Scientist: The binder covers an exposed strand, a neighbouring helix and nearby loops on a Fur family zinc uptake regulator from Burkholderiales.

The target sequence is MRLSAKQQRVLEALRRAEAPLGAYALLDRLRNEDFKTPIQIYRILAQLIKHGLVHRLESINAYIPRSANASQAFTLFAICDNCGHVDELSDSNLGKRVSQCAQGRKFVLASTAVEIRGLCSACVSVANTQGNRAAGAH

The starting 64-residue minibinder is QEPSASYRFYIRSRFRNGDSVELEAEEPMPGFRVDPRSLDRLLALLERAIREFERLIRAFLRRQ

Co-folded model of the target and the binder:
């Protein structure tokens, strides 16, 4: 599959960011590359999502890149509320449970996404250190 | 800046016709850790959200 120059620039910006970016953050990063309005960014993102190269994280209204080999049927995302780190997790049993729940109906299940928000191990360690310091500083 | 005291779950299933079912839920917990023991606890908390989501899917399919 061949991407347009604008599609490639957006995808590269997401890959370089190492954290999810919203549309306005993308616009700010790409402004001097002939992106002027949020509408242009949203159009490109919609195209990249249709190609399976970008995923929109609904709970934080931000976008992450996907590998071409990423599963589209059932995906879990663990999102750190402090640093924005996202782990993509998989669990075949949960995927099977959800797909089996919809099996045999008129409708065909295309995909399921689960987004889980909390603190990653690093940010939990920092929070515990600050809490321990407050509690232990007698 | 205090750490989050809860997990927030967002679950969405999309069907090929463009319809979707979604759930947003919150479970209290004093932190999130990405390691094998934290994953087990996270899956246990997610179990309640998944069961509720399965009920929503079934209700949606019955209305169609």
């Amino acid at each position: 599959m061949r991407l347009s120059a604008k599609q490639q620039r957006v995808l590269e910006a997401l890959r370089r960011a190492e954290a999810p970016l919203g549309a306005y953050a993308l616009l700010d990063r790409l402004r001097n590359e002939d992106f002027k309005t949020p509408i242009q960014i949203y159009r490109i993102l919609a195209q990249l999502i249709k190609h399976g190269l970008v995923h929109r994280l609904e709970s934080i209204n931000a976008y992450i890149p996907r590998s071409a080999n990423a599963s589209q049927a059932f995906t879990l995302f663990a999102i750190c509320d402090n640093c924005g780190h996202v782990d993509e997790l998989s669990d075949s049993n949960l995927g099977k449970r959800v797909s089996q729940c919809a099996q045999g109906r008129k409708f065909v299940l295309a995909s399921t996404a689960v987004e889980i928000r909390g603190l990653c191990s690093a940010c939990v360690s920092v929070a515990n250190t600050q809490g321990n310091r407050a509690a232990g500083a007698h | 800046q205090e750490p989050s005291a809860s997990y927030r779950f967002y679950i969405r299933s999309r069907f090929r016709n463009g319809d979707s079912v979604e759930l947003e839920a919150e479970e209290p917990m004093p932190g999130f850790r990405v390691d094998p023991r934290s994953l087990d606890r996270l899956l246990a908390l997610l179990e309640r959200a998944i069961r509720e989501f399965e009920r929503l899917i079934r209700a949606f399919l019955r209305r169609q």

How do they fit together?

Colleague: All structures and outcomes here are model predictions, and experiments might show something different. The binder's first strand pairs with the target's backbone along V108 to R117, while its helix lies against target L94, R97, C101 and A102. Each trial mutates the running best binder and is compared with it.

Scientist: The first trial is S13K with R33Y. S13 hydrogen-bonds to target T112, and R33 rests on target V124. Would the complex be more or less stable?

Colleague: Much less stable, by prediction. The variant has no reliable placement on the target. Lysine may be too long for the serine's place in the paired strand, though R33Y could contribute.

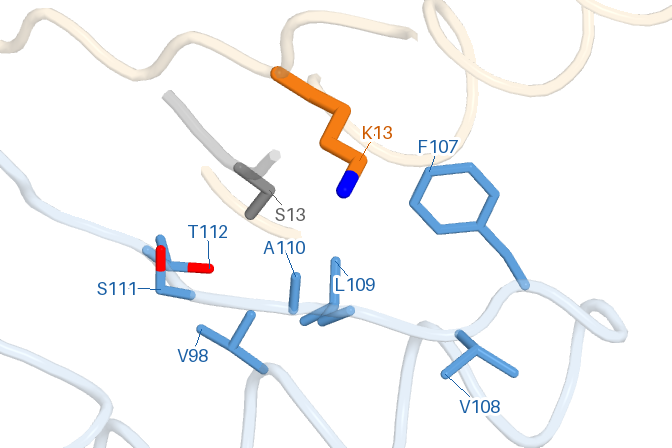
Binder S13K near target S111 and T112, with the old side chain gray, the new one orange and target residues blue. Here and below, any dashes link polar atoms that lie close in one sampled model; some don't hold up in repeat predictions, and the text doesn't count them.

Scientist: I11 touches target V114, and D19, on the binder's second strand, grazes target F107. Is binding worse or better with I11M and D19I?

Colleague: Predicted binding is worse. M11 still meets target V114, and I19 now lies against target F107, so the contacts don't explain the loss.

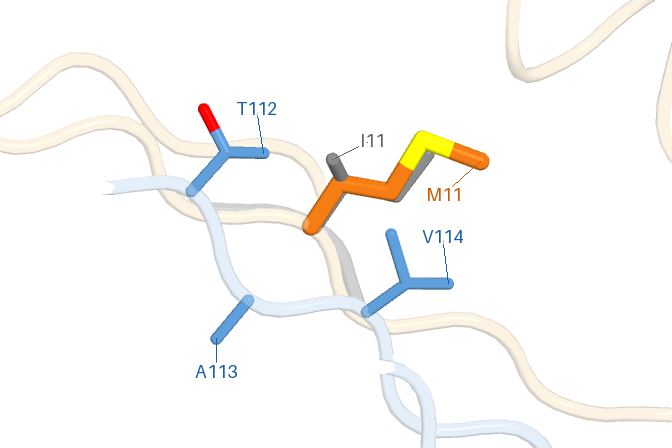
Binder I11M beside target T112, A113 and V114.

Scientist: I only have budget for improved binding. Do S13G and F15D qualify? S13 bonds to target T112, and F15 sits against target F107, V108 and L109.

Colleague: They don't; computed binding drops sharply, and no dependable pose emerges. Glycine may loosen the strand, while aspartate would bring a charge to a greasy patch.

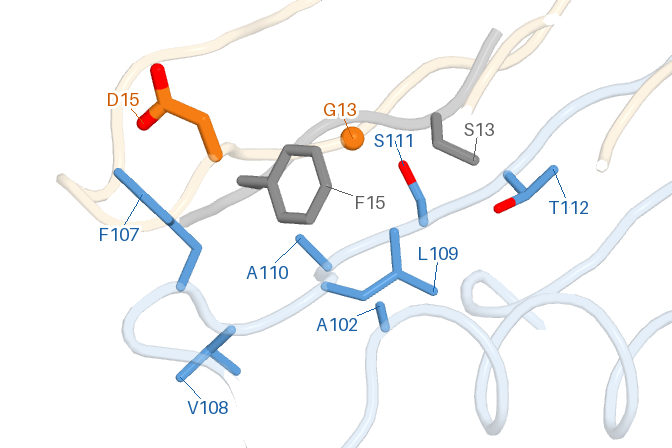
Binder S13G and F15D, laid onto the earlier pose, near target F107, L109 and T112.

Scientist: Next come Y10F, R14Y and L61D. Y10 contacts target E58, S59 and E115; R14 pairs with the backbone of target A110 and S111; and L61, on the helix, touches target A102, R105 and F107. What happens to the complex's stability?

Colleague: It is predicted to fall steeply, leaving the new contacts uncertain. I suspect the charge replacing a packed leucine, but this trial can't separate the mutations.

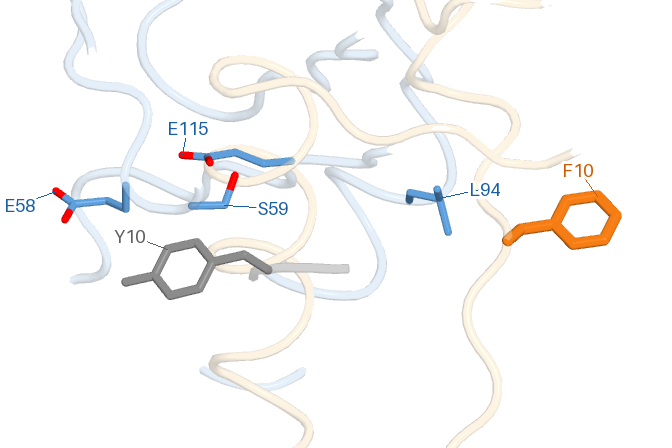
Binder Y10F, laid onto the earlier pose, near target E58, S59 and E115.

Scientist: R12 forms a salt bridge with target E58 and a backbone bond with target A113, while L42 touches target I116. Worse or better with R12F and L42N?

Colleague: Worse, in the model. F12 keeps the backbone bond and leans on target E58 and E115, but the salt bridge goes, and N42 has no lasting target contact. Either the lost charge pair or the lost nonpolar packing could be responsible.

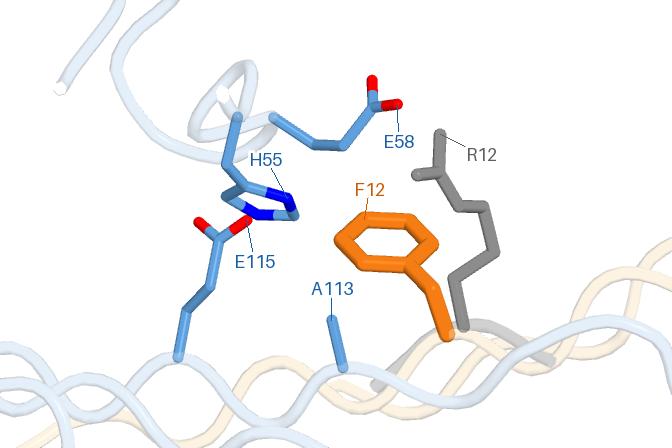
Binder R12F with target E58, A113 and E115.

Scientist: Are R8D and L42W worth paying for? R8 pairs with the backbone of target R117 and lies against it despite their like charges. L42 meets target I116.

Colleague: No; expected binding goes down, and the pose is uncertain. An acid should complement target R117, so the bulky tryptophan may be the trouble, though aspartate also tends to suit strands poorly.

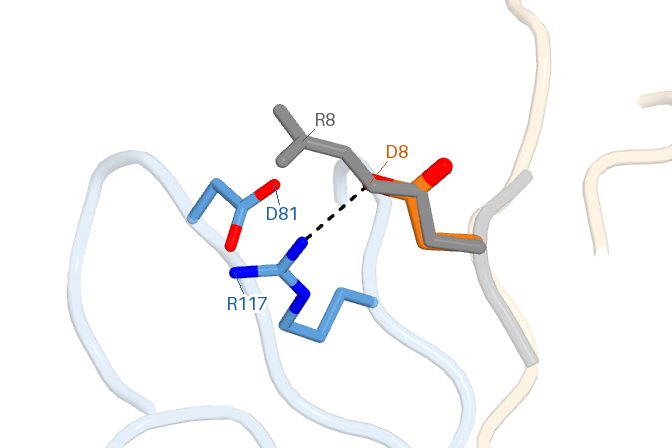
Binder R8D near target D81 and R117.

Scientist: D19 only brushes target F107, while L61 contacts target A102, R105 and F107. With D19S and L61I, would the complex be more or less stable?

Colleague: More stable, as modelled, and both mutations enter the running best. S19 still brushes target F107, I61 rests on target A102, and binder R51 no longer sits close to the like-charged target R97. Less repulsion might help, but the contacts offer no clear explanation.

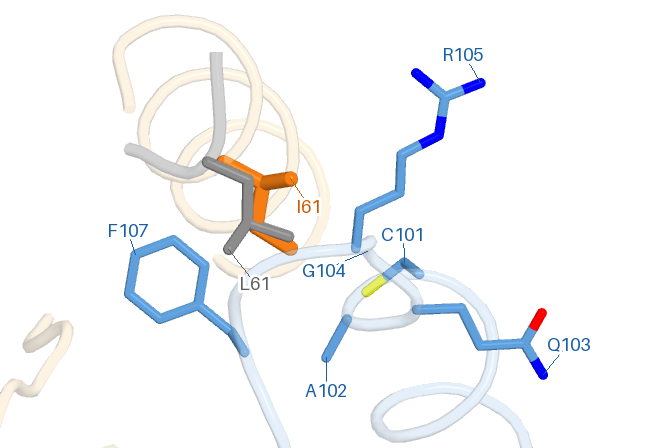
Binder L61I near target A102, R105 and F107.

Scientist: R14 makes backbone bonds to target A110 and S111. R16 makes one to target V108 and touches both that residue and A110. Is binding worse or better with R14Y and R16M?

Colleague: The prediction is worse. Those contacts survive, although binder N17 loses its touch on target F107. Perhaps the loop after the strand shifts unfavorably.

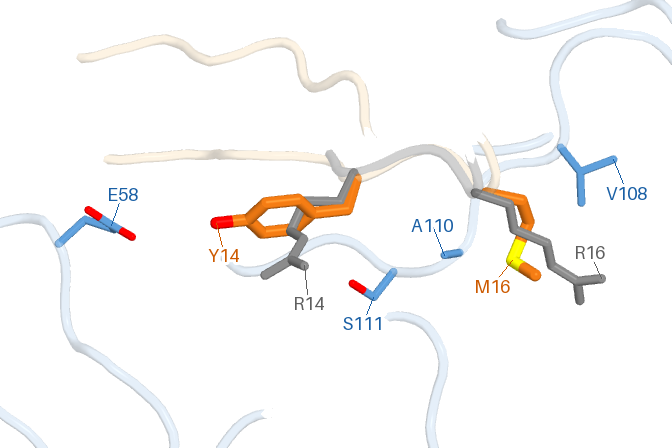
Binder R14Y and R16M with target V108, A110 and S111.

Scientist: Do R12N, S13K and N17D make the budget? R12 bonds to target E58 and A113, S13 bonds to target T112, and N17 touches target F107.

Colleague: They don't; predicted binding is far weaker, with no trustworthy pose. S13K again appears in a large loss, which suggests limited room there, though it hasn't been isolated.

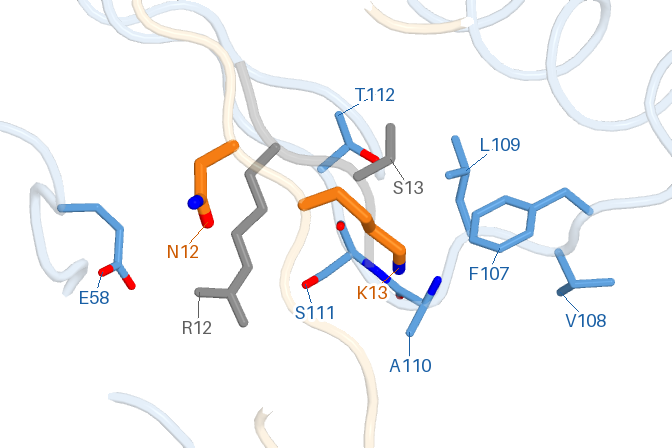
Binder R12N and S13K near target E58, S111 and T112.

Scientist: S4 skims target L119, and R8 still pairs with target R117. Would S4V and R8K leave the complex more or less stable?

Colleague: About equally stable in the prediction, so neither is kept. V4 makes no consistent contact, and binder L43 slips off target L94. K8 reproduces the arginine's contacts, including the nearby like charge, which probably explains why little changes.

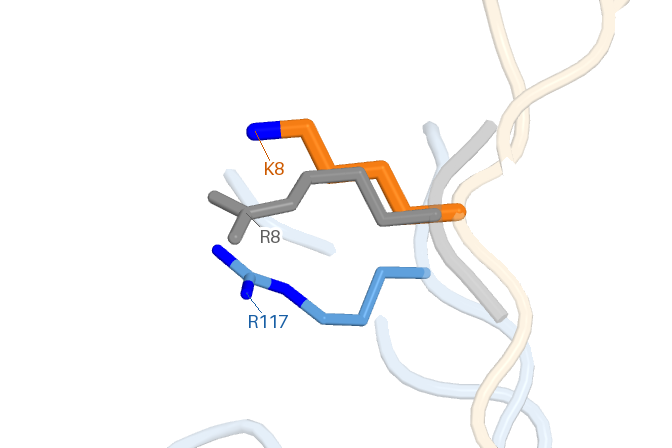
Binder R8K beside target R117.

Scientist: I11 touches target V114, and L46 reaches from the helix to target V114 and I116. Worse or better with I11M and L46K?

Colleague: Computed binding is worse. M11 keeps its contact, while K46 leaves the nonpolar patch for a salt bridge with target D91. Binder F53 gains target V98, and binder L43 loses target L94. The bridge may not repay the lost packing, although I11M also featured in an earlier loss.

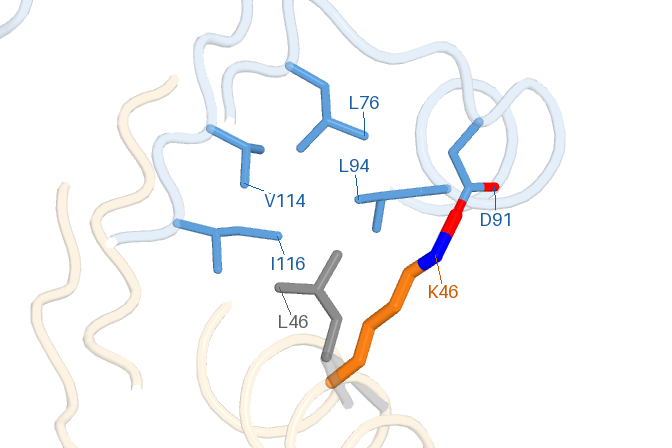
Binder L46K among target D91, V114 and I116.

Scientist: E47 forms a salt bridge with target R97, and I57 sits on target C101 and A102. Do E47K and I57N qualify as an improvement?

Colleague: No; modelled binding falls a long way, and the binder can't be placed with confidence. Lysine would face a positive residue, and asparagine would make a nonpolar contact polar, so both could unsettle the meeting of the helices.

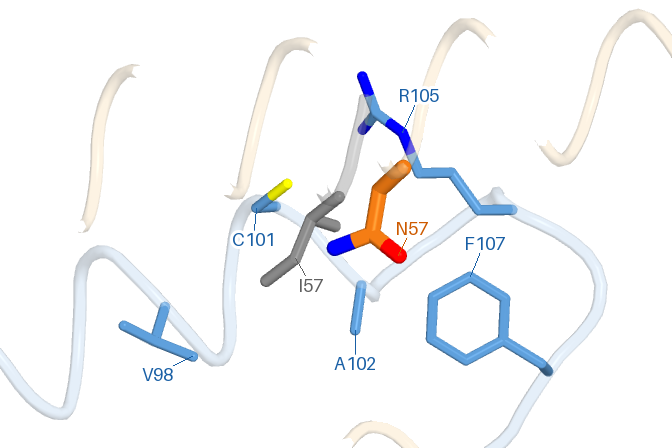
Binder I57N near target V98, C101 and A102.

Scientist: F15 now nestles among target A102, F107, V108 and L109, and E47 pairs with target R97. How stable would the complex be with F15I and E47Q?

Colleague: Far less stable, the model says, and it gives no reliable contacts. Isoleucine may not fill the ring's space, and glutamine lacks the charge for a salt bridge.

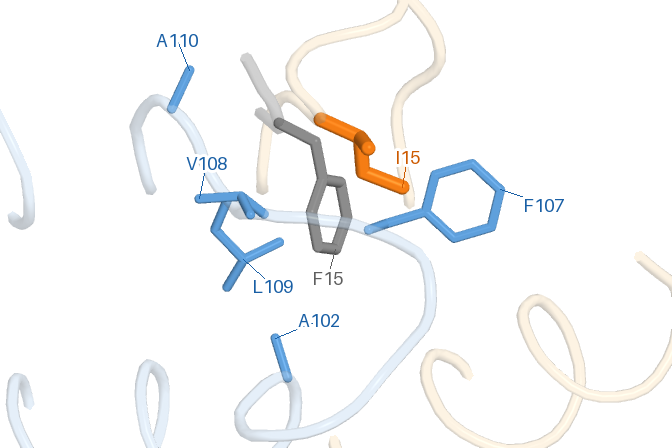
Binder F15I with target A102, F107, V108 and L109.

Scientist: In the running best, loop residue F32 has no persistent target contact, and L43 touches target L94. Is binding worse or better with F32P and L43M?

Colleague: Better, by prediction, and both are carried forward. P32 has no persistent contact either, and M43 stays on target L94. Nearby, binder D35 gains target C120 and a hydrogen bond to the backbone of target S121, while binder P36 meets target G118. Proline may reshape the loop helpfully, but methionine could share the credit.

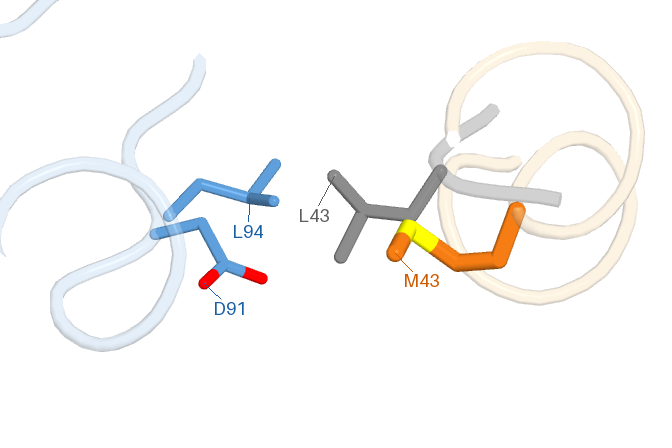
Binder L43M beside target D91 and L94.

Scientist: Should I spend on R12F with F15Y? R12 bonds to target E58 and A113, and F15 occupies the patch between target A102 and L109.

Colleague: No; expected binding declines. Y15 keeps its packing and adds a hydrogen bond to the backbone of target A102. F12 touches target E58, S59 and E115, but the salt bridge disappears, and binder Y10 loses packing against both glutamates. The new ring at position 12 may be displacing its neighbour.

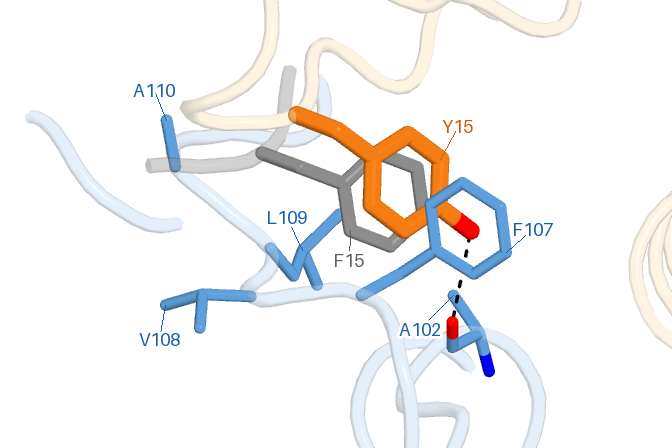
Binder F15Y with target A102, F107 and L109.

Scientist: L46 now only lightly touches target L76, L94 and V114, while E47 bridges to target R97. More or less stable with L46N and E47A?

Colleague: The predicted complex is much less stable. N46 grazes target I116, A47 loses the bridge, and binder D35 lets go of target C120 and S121, despite some added packing along the strand. Every trial removing the charge at 47 has fared badly, suggesting it matters, though each included another mutation.

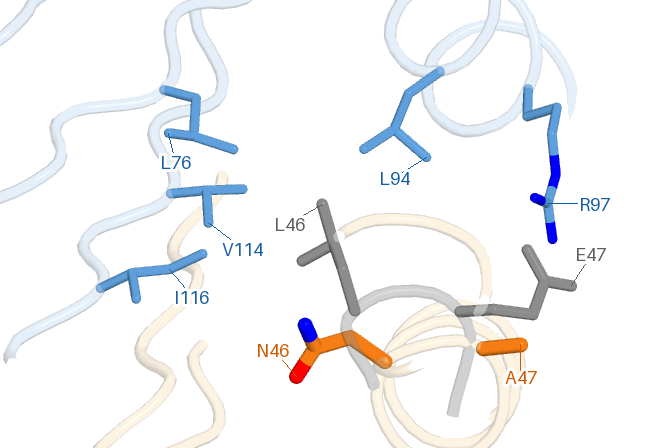
Binder L46N and E47A near target L94, R97, V114 and I116.

Scientist: R14 now has a salt bridge to target E58 besides its backbone bonds to target A110 and S111. E47 still pairs with target R97. Worse or better with R14E and E47D?

Colleague: Modelled binding is better, and both join the running best. E14 keeps the backbone bonds, D47 keeps the bridge to target R97, and binder R16 gains target A110. A shorter acid apparently suffices at 47. Yet binder positions 12 and 14 both lose their bridges to target E58, so the contacts don't readily account for the gain.

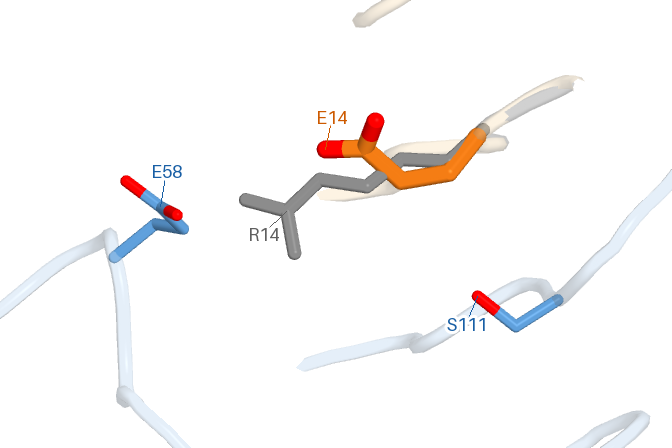
Binder R14E near target E58 and S111.

Scientist: Do S6E, R8E and P36A earn a place in the budget? S6 skims target R117 and G118, R8 pairs with target R117, and P36 lies against target A78, I116, G118 and L119.

Colleague: They don't; computed binding drops heavily. E8 gains a salt bridge with target R117, which E6 merely brushes. A36 has no firm contact, and binder R37 loses its bridge to target D87. Lost loop contacts may outweigh the new charge pair, or the neighbouring glutamates may repel each other.

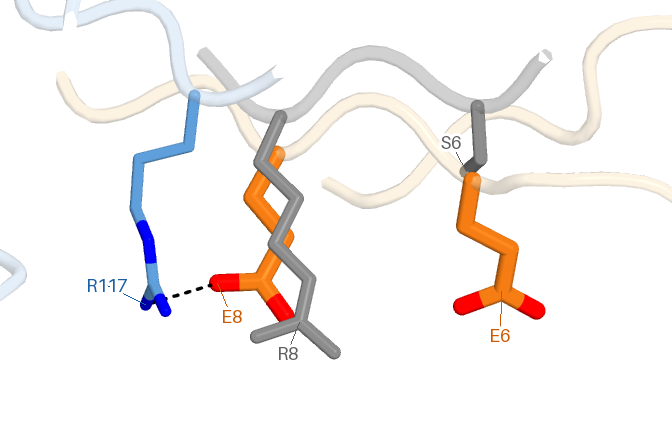
Binder R8E and S6E beside target R117.

Scientist: Now take R8E, R33G and P36A. R8 pairs with target R117, R33 rests on target L119 and V124, and P36 covers target A78, I116, G118 and L119. Would the complex be more or less stable?

Colleague: More stable, as predicted, making this the running best. E8 bridges to target R117, and G33 only grazes the target around L119 and V124. Binder R37 again loses target D87, but A36 now touches that residue and bonds to it through its own backbone. Binder V34 settles onto target A78, I116 and G118.

This trial differs from the previous one only in having R33G instead of S6E. Glycine may let the loop rearrange so that valine takes over the proline's packing, though leaving S6 alone could also matter.

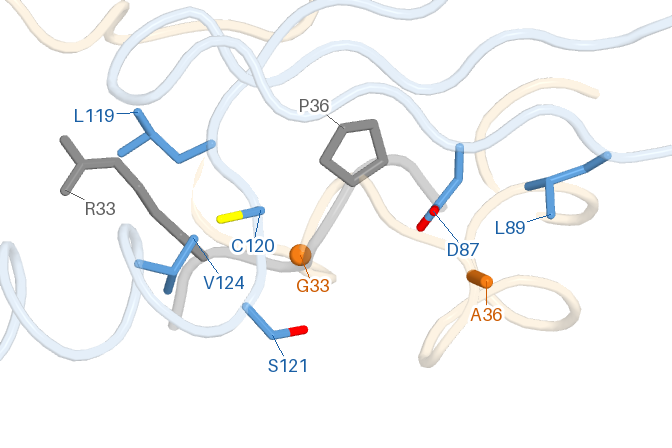
Binder P36A and R33G, with the old binder laid onto the new pose, near target D87, L119 and V124.

Scientist: Which design comes out best overall?

Colleague: That last one, which is predicted to bind far better than the start. It carries R8E, R14E, D19S, F32P, R33G, P36A, L43M, E47D and L61I.

Its sequence is QEPSASYEFYIRSEFRNGSSVELEAEEPMPGPGVDARSLDRLMALLDRAIREFERLIRAFIRRQ

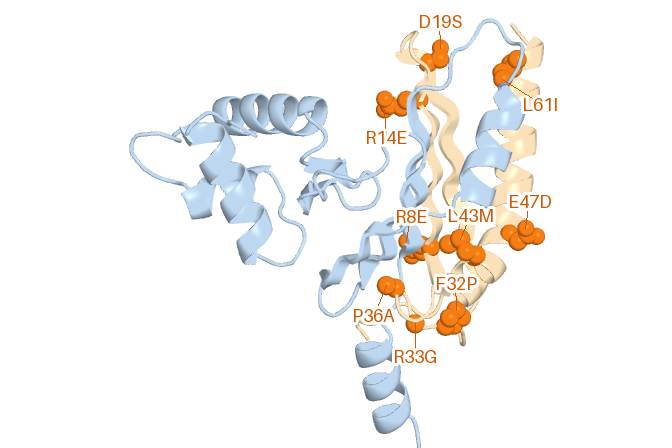
The whole final complex, with the target pale blue, the binder pale orange and side chains that differ from the start as orange spheres.

Scientist: So what does this target want from a binder?

Colleague: Since the mutations came in groups, preferences at single positions are inferences. The predictions favor a binder whose residues 8 to 16 pair with the target's backbone, with a small hydrogen-bonding serine at 13 facing target T112 and phenylalanine at 15 against the patch around target F107.

On the binder's helix, they favor nonpolar side chains at 42, 43 and 46 over target L94, V114 and I116, and at 57 and 61 against target C101 and A102. An acid at 47 suits target R97. Glutamate at 8 complements target R117, but comes with a gain only when binder residues 34 to 36 also sit against the target.

They argue against lysine or glycine at 13, replacing F15, an aromatic ring at 12 or 14, removing the charge at 47, and polar residues at the helix's nonpolar contacts. A new salt bridge or hydrogen bond is no assurance of better predicted binding when packing is lost elsewhere.